Scientist: The target is a Roadblock/LAMTOR2 domain-containing protein from Alveolata: MAGAQTSEVDAVLKGFLTDYPTIIGFVVINADGIPTKWHESMPYERAVIYAALMSDFIAHCKKSLRGLLTGPAESELANVRLRTKEGTEIICVTQTEYTLVVIQNCTGKPWVQDEEAAGAAGGGEAGA

The starting design is a 92-residue minibinder: SKEDKKLLKKVRKASKKYRKELLKAVKKAKKAPGSEVSKIRAMLDIAKVDINNSDGFPLLDDPDLLIENFTKAGYSVNILAKPDGKILIDIQ

Predicted starting complex, target first:
Amino acid sequence: MAGAQTSEVDAVLKGFLTDYPTIIGFVVINADGIPTKWHESMPYERAVIYAALMSDFIAHCKKSLRGLLTGPAESELANVRLRTKEGTEIICVTQTEYTLVVIQNCTGKPWVQDEEAAGAAGGGEAGA
Amino acid sequence: SKEDKKLLKKVRKASKKYRKELLKAVKKAKKAPGSEVSKIRAMLDIAKVDINNSDGFPLLDDPDLLIENFTKAGYSVNILAKPDGKILIDIQ
């Protein structure tokens, strides 16, 4: 009984990872800032770090939006997207009591597609 | 130039499409049942909008333009990498 509900959440998350293979990590965070679900390849200690840092960052983003946008909190923060020049994107979605952090490797697709070109795109024949 | 104006219109159209999809997913998420699995599905639907629109917002080099992006996007925040390749996340 209880395992079936946990299994349903796990099945939903597994289906998401199957549909989006560029996703290399995720963390589900409850209202207290505690990770409740995280990617299998992620140690718990890393999930805690993501939860703490991203929760602080989201709180700062909310304060900044209220300071930049006029008046009351008529506009709620929908999500936050962070993209590095190294090609990692961190997507944070916060809804009511939960926060979802999704980590996407955006560089893998362009240079991974060069695998059939014998890995020469960066140093070889492509002249990149 | 004329090419620049056409490109700007395409970018603006893509940005408007992204915001509409995002707002729709957010509205649906607020109506989701209270069960844990339903809430997680709703958040994943929002994340899918972002994943499927990775090119919907161009990266901005200037942090001062972040304010304008907040205003135009409404509910979205985009953080840009600095020109030296580091991410600046100002948590004060």

Where do they meet?

Colleague: The binder's second helix lies across the target's helical V9, L13 and F16 and strand residues I91, V93 and L100, beside the strand carrying N79 and R81. All structures and binding effects here are computed, not measured. Each trial alters the best design so far, the template. Changes are always in the binder, and the partners they touch belong to the target.

Scientist: First comes V37→E/N52→E, in the second helix. V37 rests on E8 and V9, while N52 grazes Y20. Is the binder likely to get stickier?

Colleague: No, likely unchanged, so the template stays. The pose shifts and E52 hydrogen-bonds to Y20, but E37 sits near the like-charged E8. The effects may cancel.

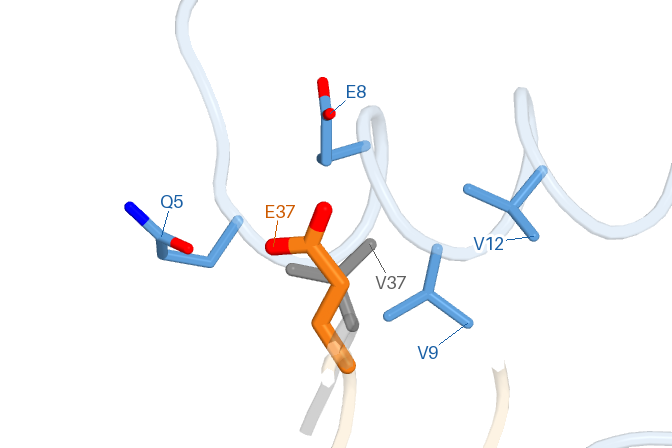
V37→E beside target E8, V9 and V12, with the old side chain gray, the new one orange and target residues blue. These views use one predicted model apiece and draw its polar contacts as dashes; the description keeps to bonds found in a majority of the models.

Scientist: In L22→A/L59→F, first-helix L22 lies against A78 and N79, and loop residue L59 has no steady partner. Stronger or weaker?

Colleague: Predicted weaker. The model cannot place this variant reliably, so any explanation is tentative. Alanine may leave a gap, but either change could be responsible.

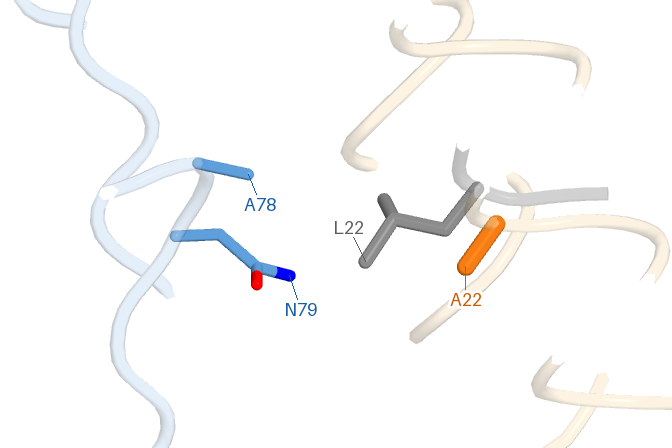
L22→A with target A78 and N79.

Scientist: E68→F replaces a first-strand residue with no lasting contact. How would you categorise it?

Colleague: Affinity-enhancing in the prediction, and it becomes the template. The pose shifts, with F68 meeting the target's F57 and L82. Burying a ring against these nonpolar residues is the likely benefit.

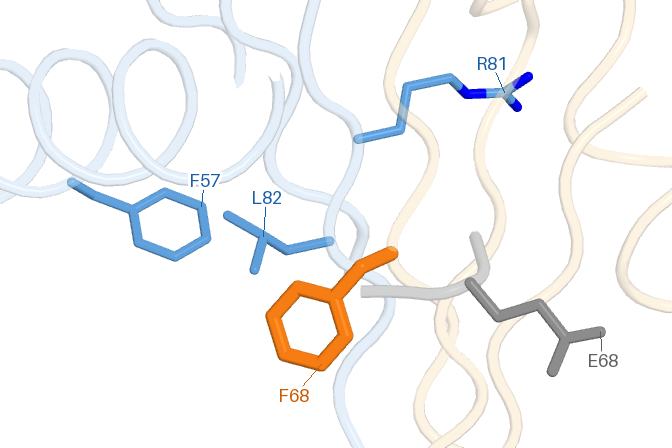
E68→F with target F57, R81 and L82, the old binder overlaid on the new pose.

Scientist: Next door, N69 makes a backbone hydrogen bond with R81. Does N69→L hold on as well?

Colleague: No, it is expected to hold less well. L69 touches the target's L68, but the pose moves and the backbone bond disappears, as does binder S54's bond to Q104. The nonpolar contact apparently cannot compensate.

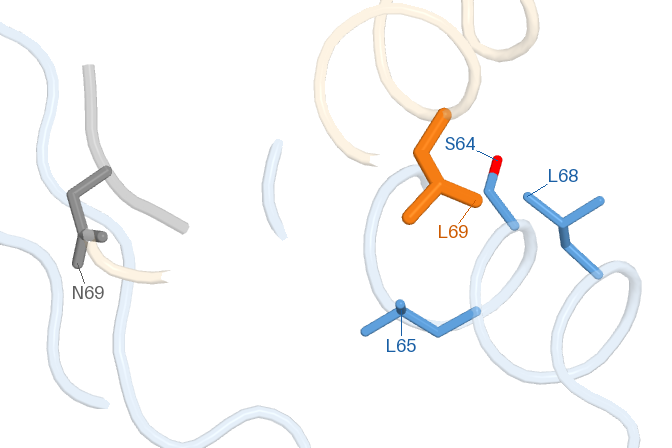
N69→L with target S64, L65 and L68, the old binder overlaid on the new pose.

Scientist: Does F68→D, replacing the ring against the target's F57 and L82, hurt or help?

Colleague: It hurts predicted binding. The pose shifts and aspartate finds no steady partner, like the original glutamate. This supports a preference for nonpolar bulk over an acid here.

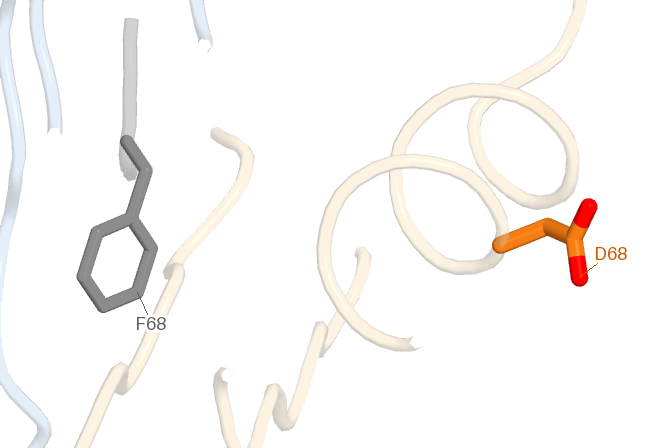
F68→D, the old binder overlaid on the new pose, with no target residue close enough to draw.

Scientist: Take E36→R/K72→I. Helical E36 touches V9 and Y98, and loop residue K72 touches the target's L65, L69, E76 and L77. Likely stickier?

Colleague: No, likely about the same. Both keep their partners and I72 adds A73, suggesting that these contacts depend little on charge.

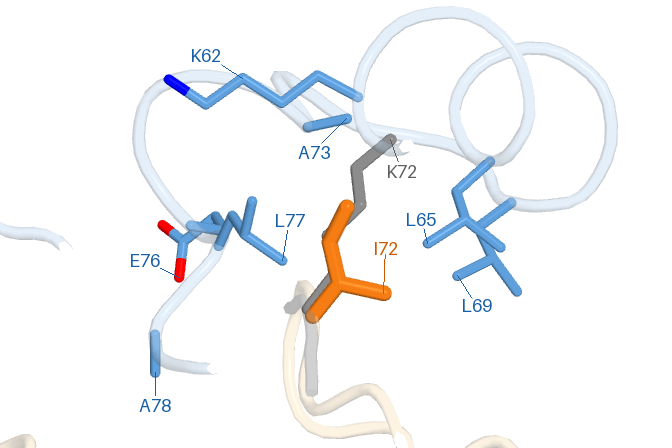
K72→I among target L65, L69, A73, E76 and L77.

Scientist: Now D50→E/I51→K, in the second helix. D50 hydrogen-bonds to N79 and, through backbone, R81, and touches I91. I51 nestles among F16, Y20, I23 and Q104. Stronger or weaker?

Colleague: Weaker, by prediction. E50 gains a salt bridge with R81, but K51 loses F16 and I23, and binder Y18 loses its bonds to N79 and R81. Charge in a nonpolar pocket may be the cost, though neither change is isolated.

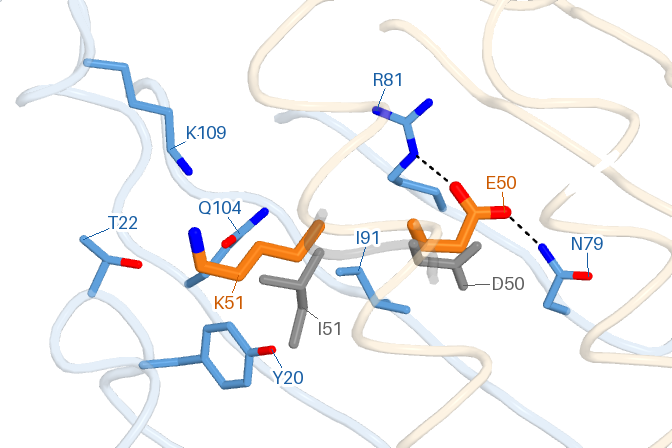
D50→E/I51→K with target Y20, N79, R81, I91 and Q104.

Scientist: D50→L/Y75→R alters that same aspartate, plus a second-strand tyrosine resting on the target's L69. Which category?

Colleague: Computed as affinity-enhancing, so both changes enter the template. L50 lies against N79, R81 and I91 and keeps the backbone bond, while R75 still touches L69. Leucine may suit I91 and the hydrocarbon stem of R81, but the pair shares the credit.

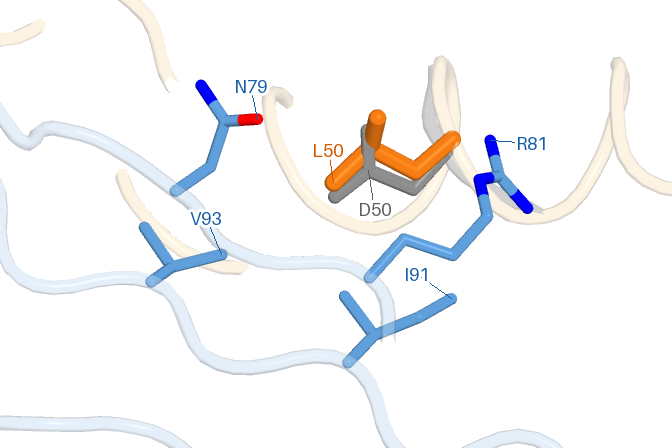
D50→L with target N79, R81, I91 and V93.

Scientist: L8→F/L50→Q changes a first-helix residue with no steady contact and the leucine against N79, R81 and I91. Does it hold on as well?

Colleague: No, its predicted hold is far poorer. Q50 keeps those partners, but binder Y18 and S54 lose hydrogen bonds to R81, and N52 loses one to Y20. Position 50 may prefer a nonpolar side chain, although F8, still without a partner, could disturb the fold.

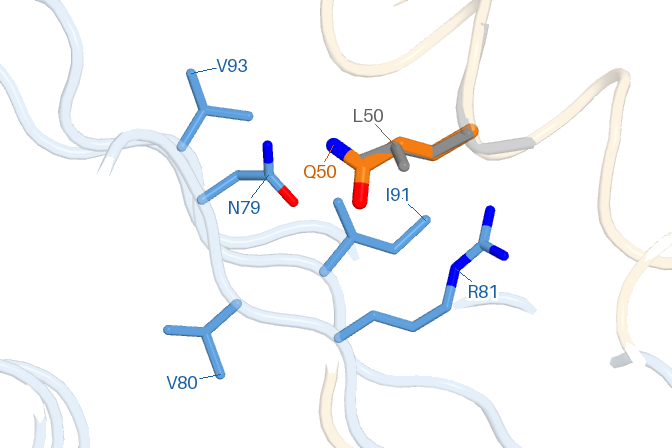
L50→Q with target N79, R81, I91 and V93.

Scientist: In V26→L/L65→F, first-helix V26 touches A78 and Q95, and the binder's L65 pairs its backbone with R83. Hurt or help?

Colleague: Neither, in the prediction. L26 keeps the same partners, while F65 loses the pairing and only brushes R83 and K85. The extra bulk seems to buy nothing.

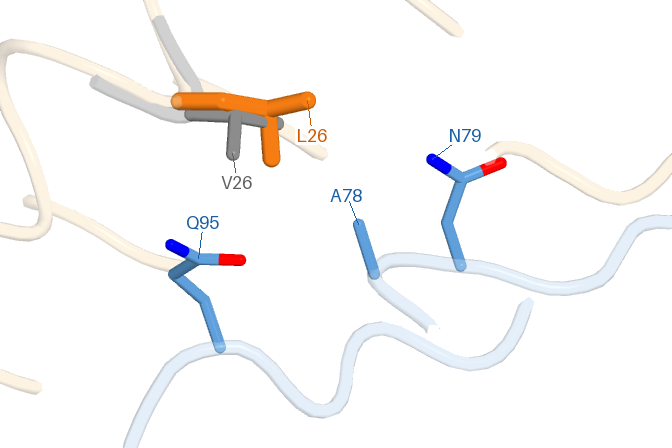
V26→L with target A78, N79 and Q95.

Scientist: With L44→R/D61→P, helical L44 sits against L13, F16 and L100, and loop residue D61 skims E86. Likely stickier?

Colleague: No, likely unchanged, so the template keeps leucine. R44 lies along V12 and F16, and P61 has no steady partner. Arginine's long stem may preserve some packing while its charge reaches water.

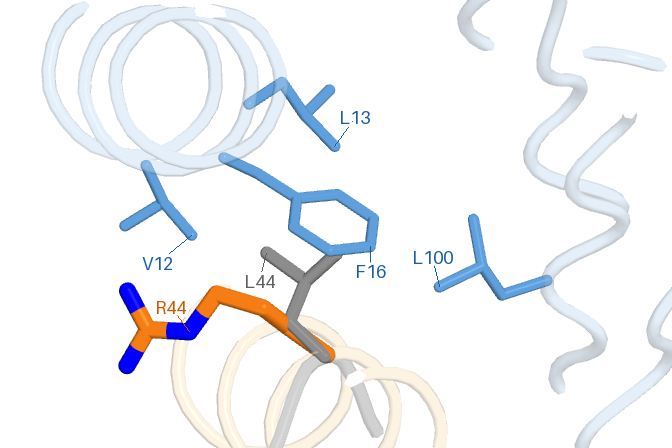
L44→R with target V12, L13, F16 and L100.

Scientist: First-strand L66 only lightly touches R81, L82 and R83. Is L66→F stronger or weaker?

Colleague: Predicted about on par. The ring settles against L82 and T84, but binder N52 loses its bond to Y20, perhaps offsetting the gain.

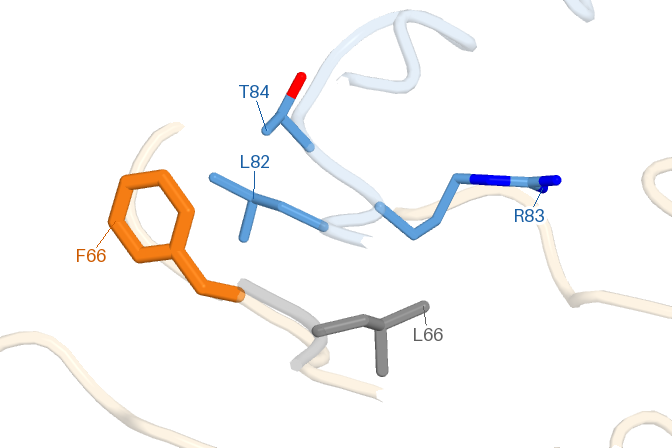
L66→F with target L82, R83 and T84, the old binder overlaid on the new pose.

Scientist: Helical M43 contacts V93, T96, Y98, T99 and L100. How would you class M43→F?

Colleague: Affinity-neutral, as modelled. The ring keeps V93, Y98 and L100, trading the others for T94 and Q95. This pocket seems to accept either large nonpolar side chain.

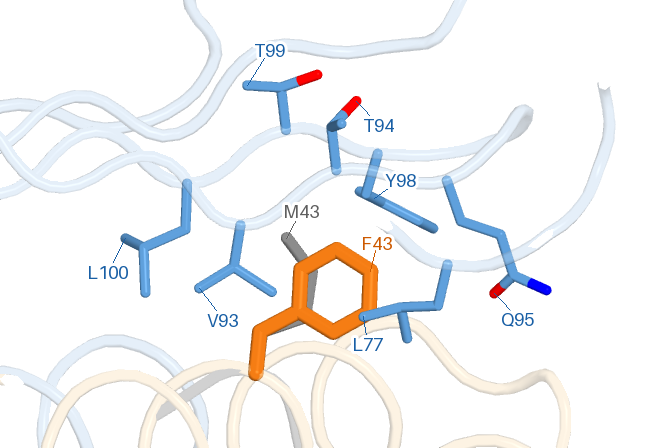
M43→F with target V93, T94, Q95, Y98 and L100.

Scientist: The binder's own F57, in a loop, leans on R81 and makes a backbone bond to R83. Does F57→R hold on as well?

Colleague: No, it is predicted to hold less well. Those contacts vanish, along with binder S54's bonds to both arginines. R57 sits near R81, so repulsion between positive charges is a likely cause.

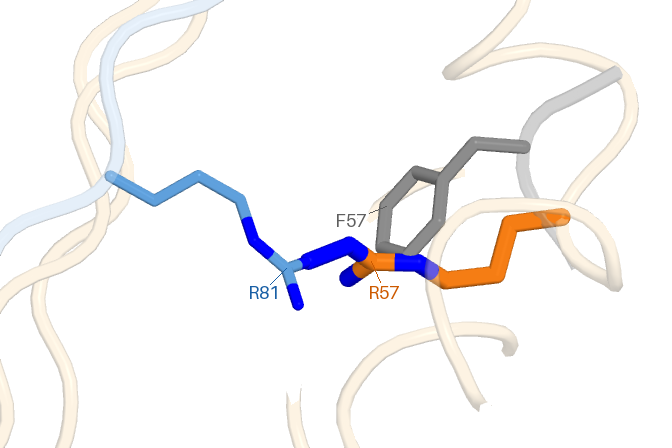
F57→R with target R81, the old binder overlaid on the new pose.

Scientist: In K30→T/N52→W, first-helix K30 touches Q95, and N52 hydrogen-bonds to Y20. Hurt or help?

Colleague: It hurts predicted binding severely. Neither replacement finds a steady partner, and binder L50 stops packing against R81. Tryptophan may be too bulky where asparagine and glutamate can reach Y20, but T30 could contribute too.

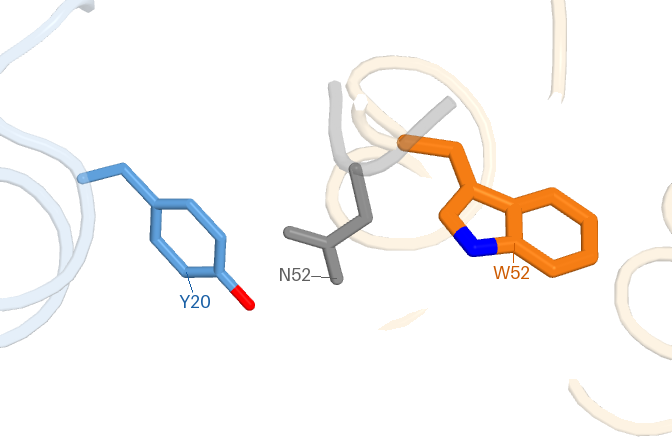
N52→W with target Y20.

Scientist: P63→V/L66→I changes a loop proline that grazes K85 and the leucine loosely touching R81 through R83. Likely stickier?

Colleague: Yes, likely much stickier, and this becomes the template. V63 still only grazes K85, but binder I66 and D64 now pair their backbones with R83 and K85. Valine and isoleucine favor strands, and removing proline frees a backbone NH, so together they may extend the sheet between the proteins.

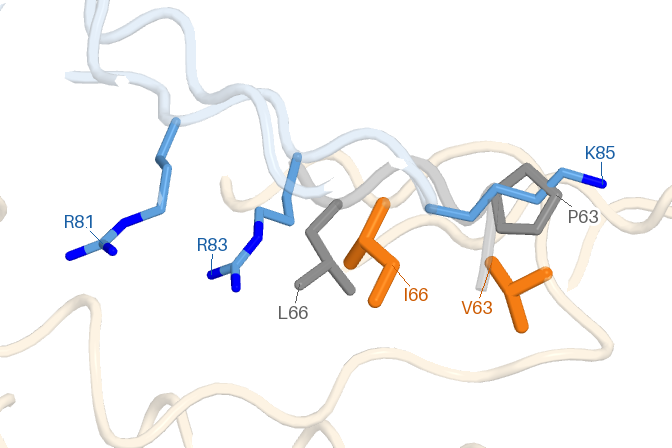
P63→V/L66→I with target R81, R83 and K85.

Scientist: In P58→K/T71→S, loop residue P58 has no steady partner. First-strand T71 bonds to E74's backbone and touches S75 and E76. Stronger or weaker?

Colleague: Neither, with predicted binding about level. K58 just brushes R83, and S71 bonds to the backbones of E74 and E76. Keeping a hydroxyl probably preserves threonine's role.

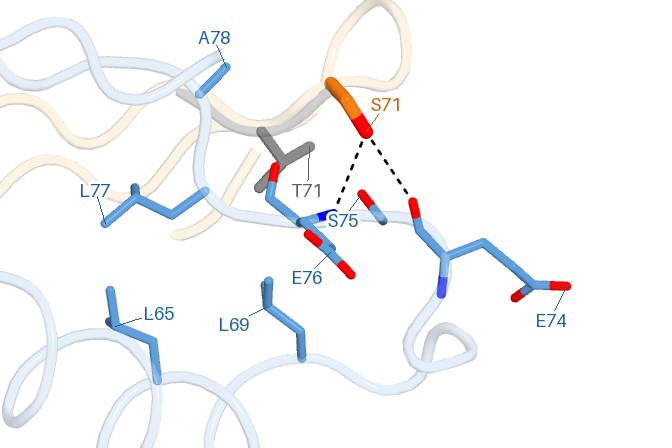
T71→S with target E74, S75 and E76.

Scientist: Second-strand V77 rests on the target's L65 and L69. Which category fits V77→E?

Colleague: Strongly affinity-reducing, by prediction. Glutamate loses L65 and hardly reaches L69. A charge is probably costly against these leucines, where valine can exclude water.

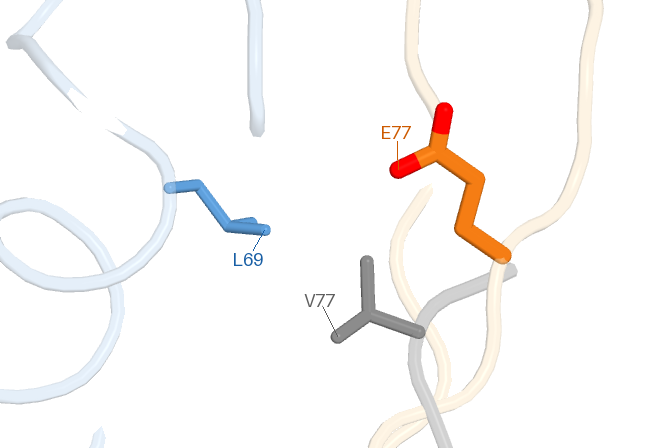
V77→E with target L69, the old binder overlaid on the new pose.

Scientist: For I51→M/I66→V, I51 sits among F16, Y20, I23 and Q104, and I66 pairs with R83. Does it hold on as well?

Colleague: Yes, just as well in the prediction, so the template stays. M51 keeps those partners and adds V102, while V66 retains the backbone bond. Each probably preserves what matters, nonpolar bulk at 51 and a strand preference at 66.

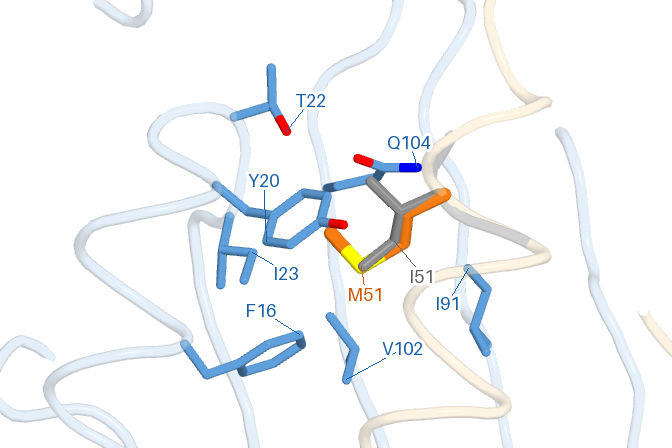
I51→M with target F16, Y20, I23, V102 and Q104.

Scientist: Which design is best overall?

Colleague: The one carrying D50→L/P63→V/L66→I/E68→F/Y75→R. It is predicted to bind far better than the start, with a confidently modelled interface: SKEDKKLLKKVRKASKKYRKELLKAVKKAKKAPGSEVSKIRAMLDIAKVLINNSDGFPLLDDVDLIIFNFTKAGRSVNILAKPDGKILIDIQ

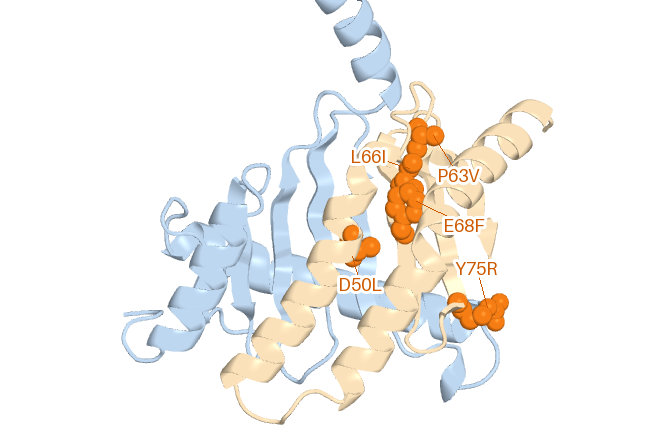
The final complex, with the target pale blue, the binder pale orange and side chains that differ from the start as orange spheres.

Scientist: So what does this target want from a binder?

Colleague: The predictions favor a helix with largely nonpolar contacts beside a strand that pairs with the target's sheet. On the helix, that means methionine or phenylalanine at 43 against V93, Y98 and L100, leucine at 50 against R81 and I91, and isoleucine or methionine at 51 against F16 and I23. Position 52 suits a modest polar side chain reaching Y20, while 44 tolerates leucine or arginine.

Along the strand, they favor valine at 63 together with isoleucine or valine at 66, and backbone pairing with the target from E76 to K85. Phenylalanine is favored at 68, though in the final model it lies against R81 rather than its earlier partners. Binder F57 also covers R81, and V77 covers the target's L65 and L69. The final model adds a salt bridge from R75 to the target's E74.

They disfavor acids at binder positions 68 and 77, arginine at 57 and leucine at 69. Less certainly, because these came paired with other changes, they disfavor alanine at 22, glutamine at 50, lysine at 51 and tryptophan at 52.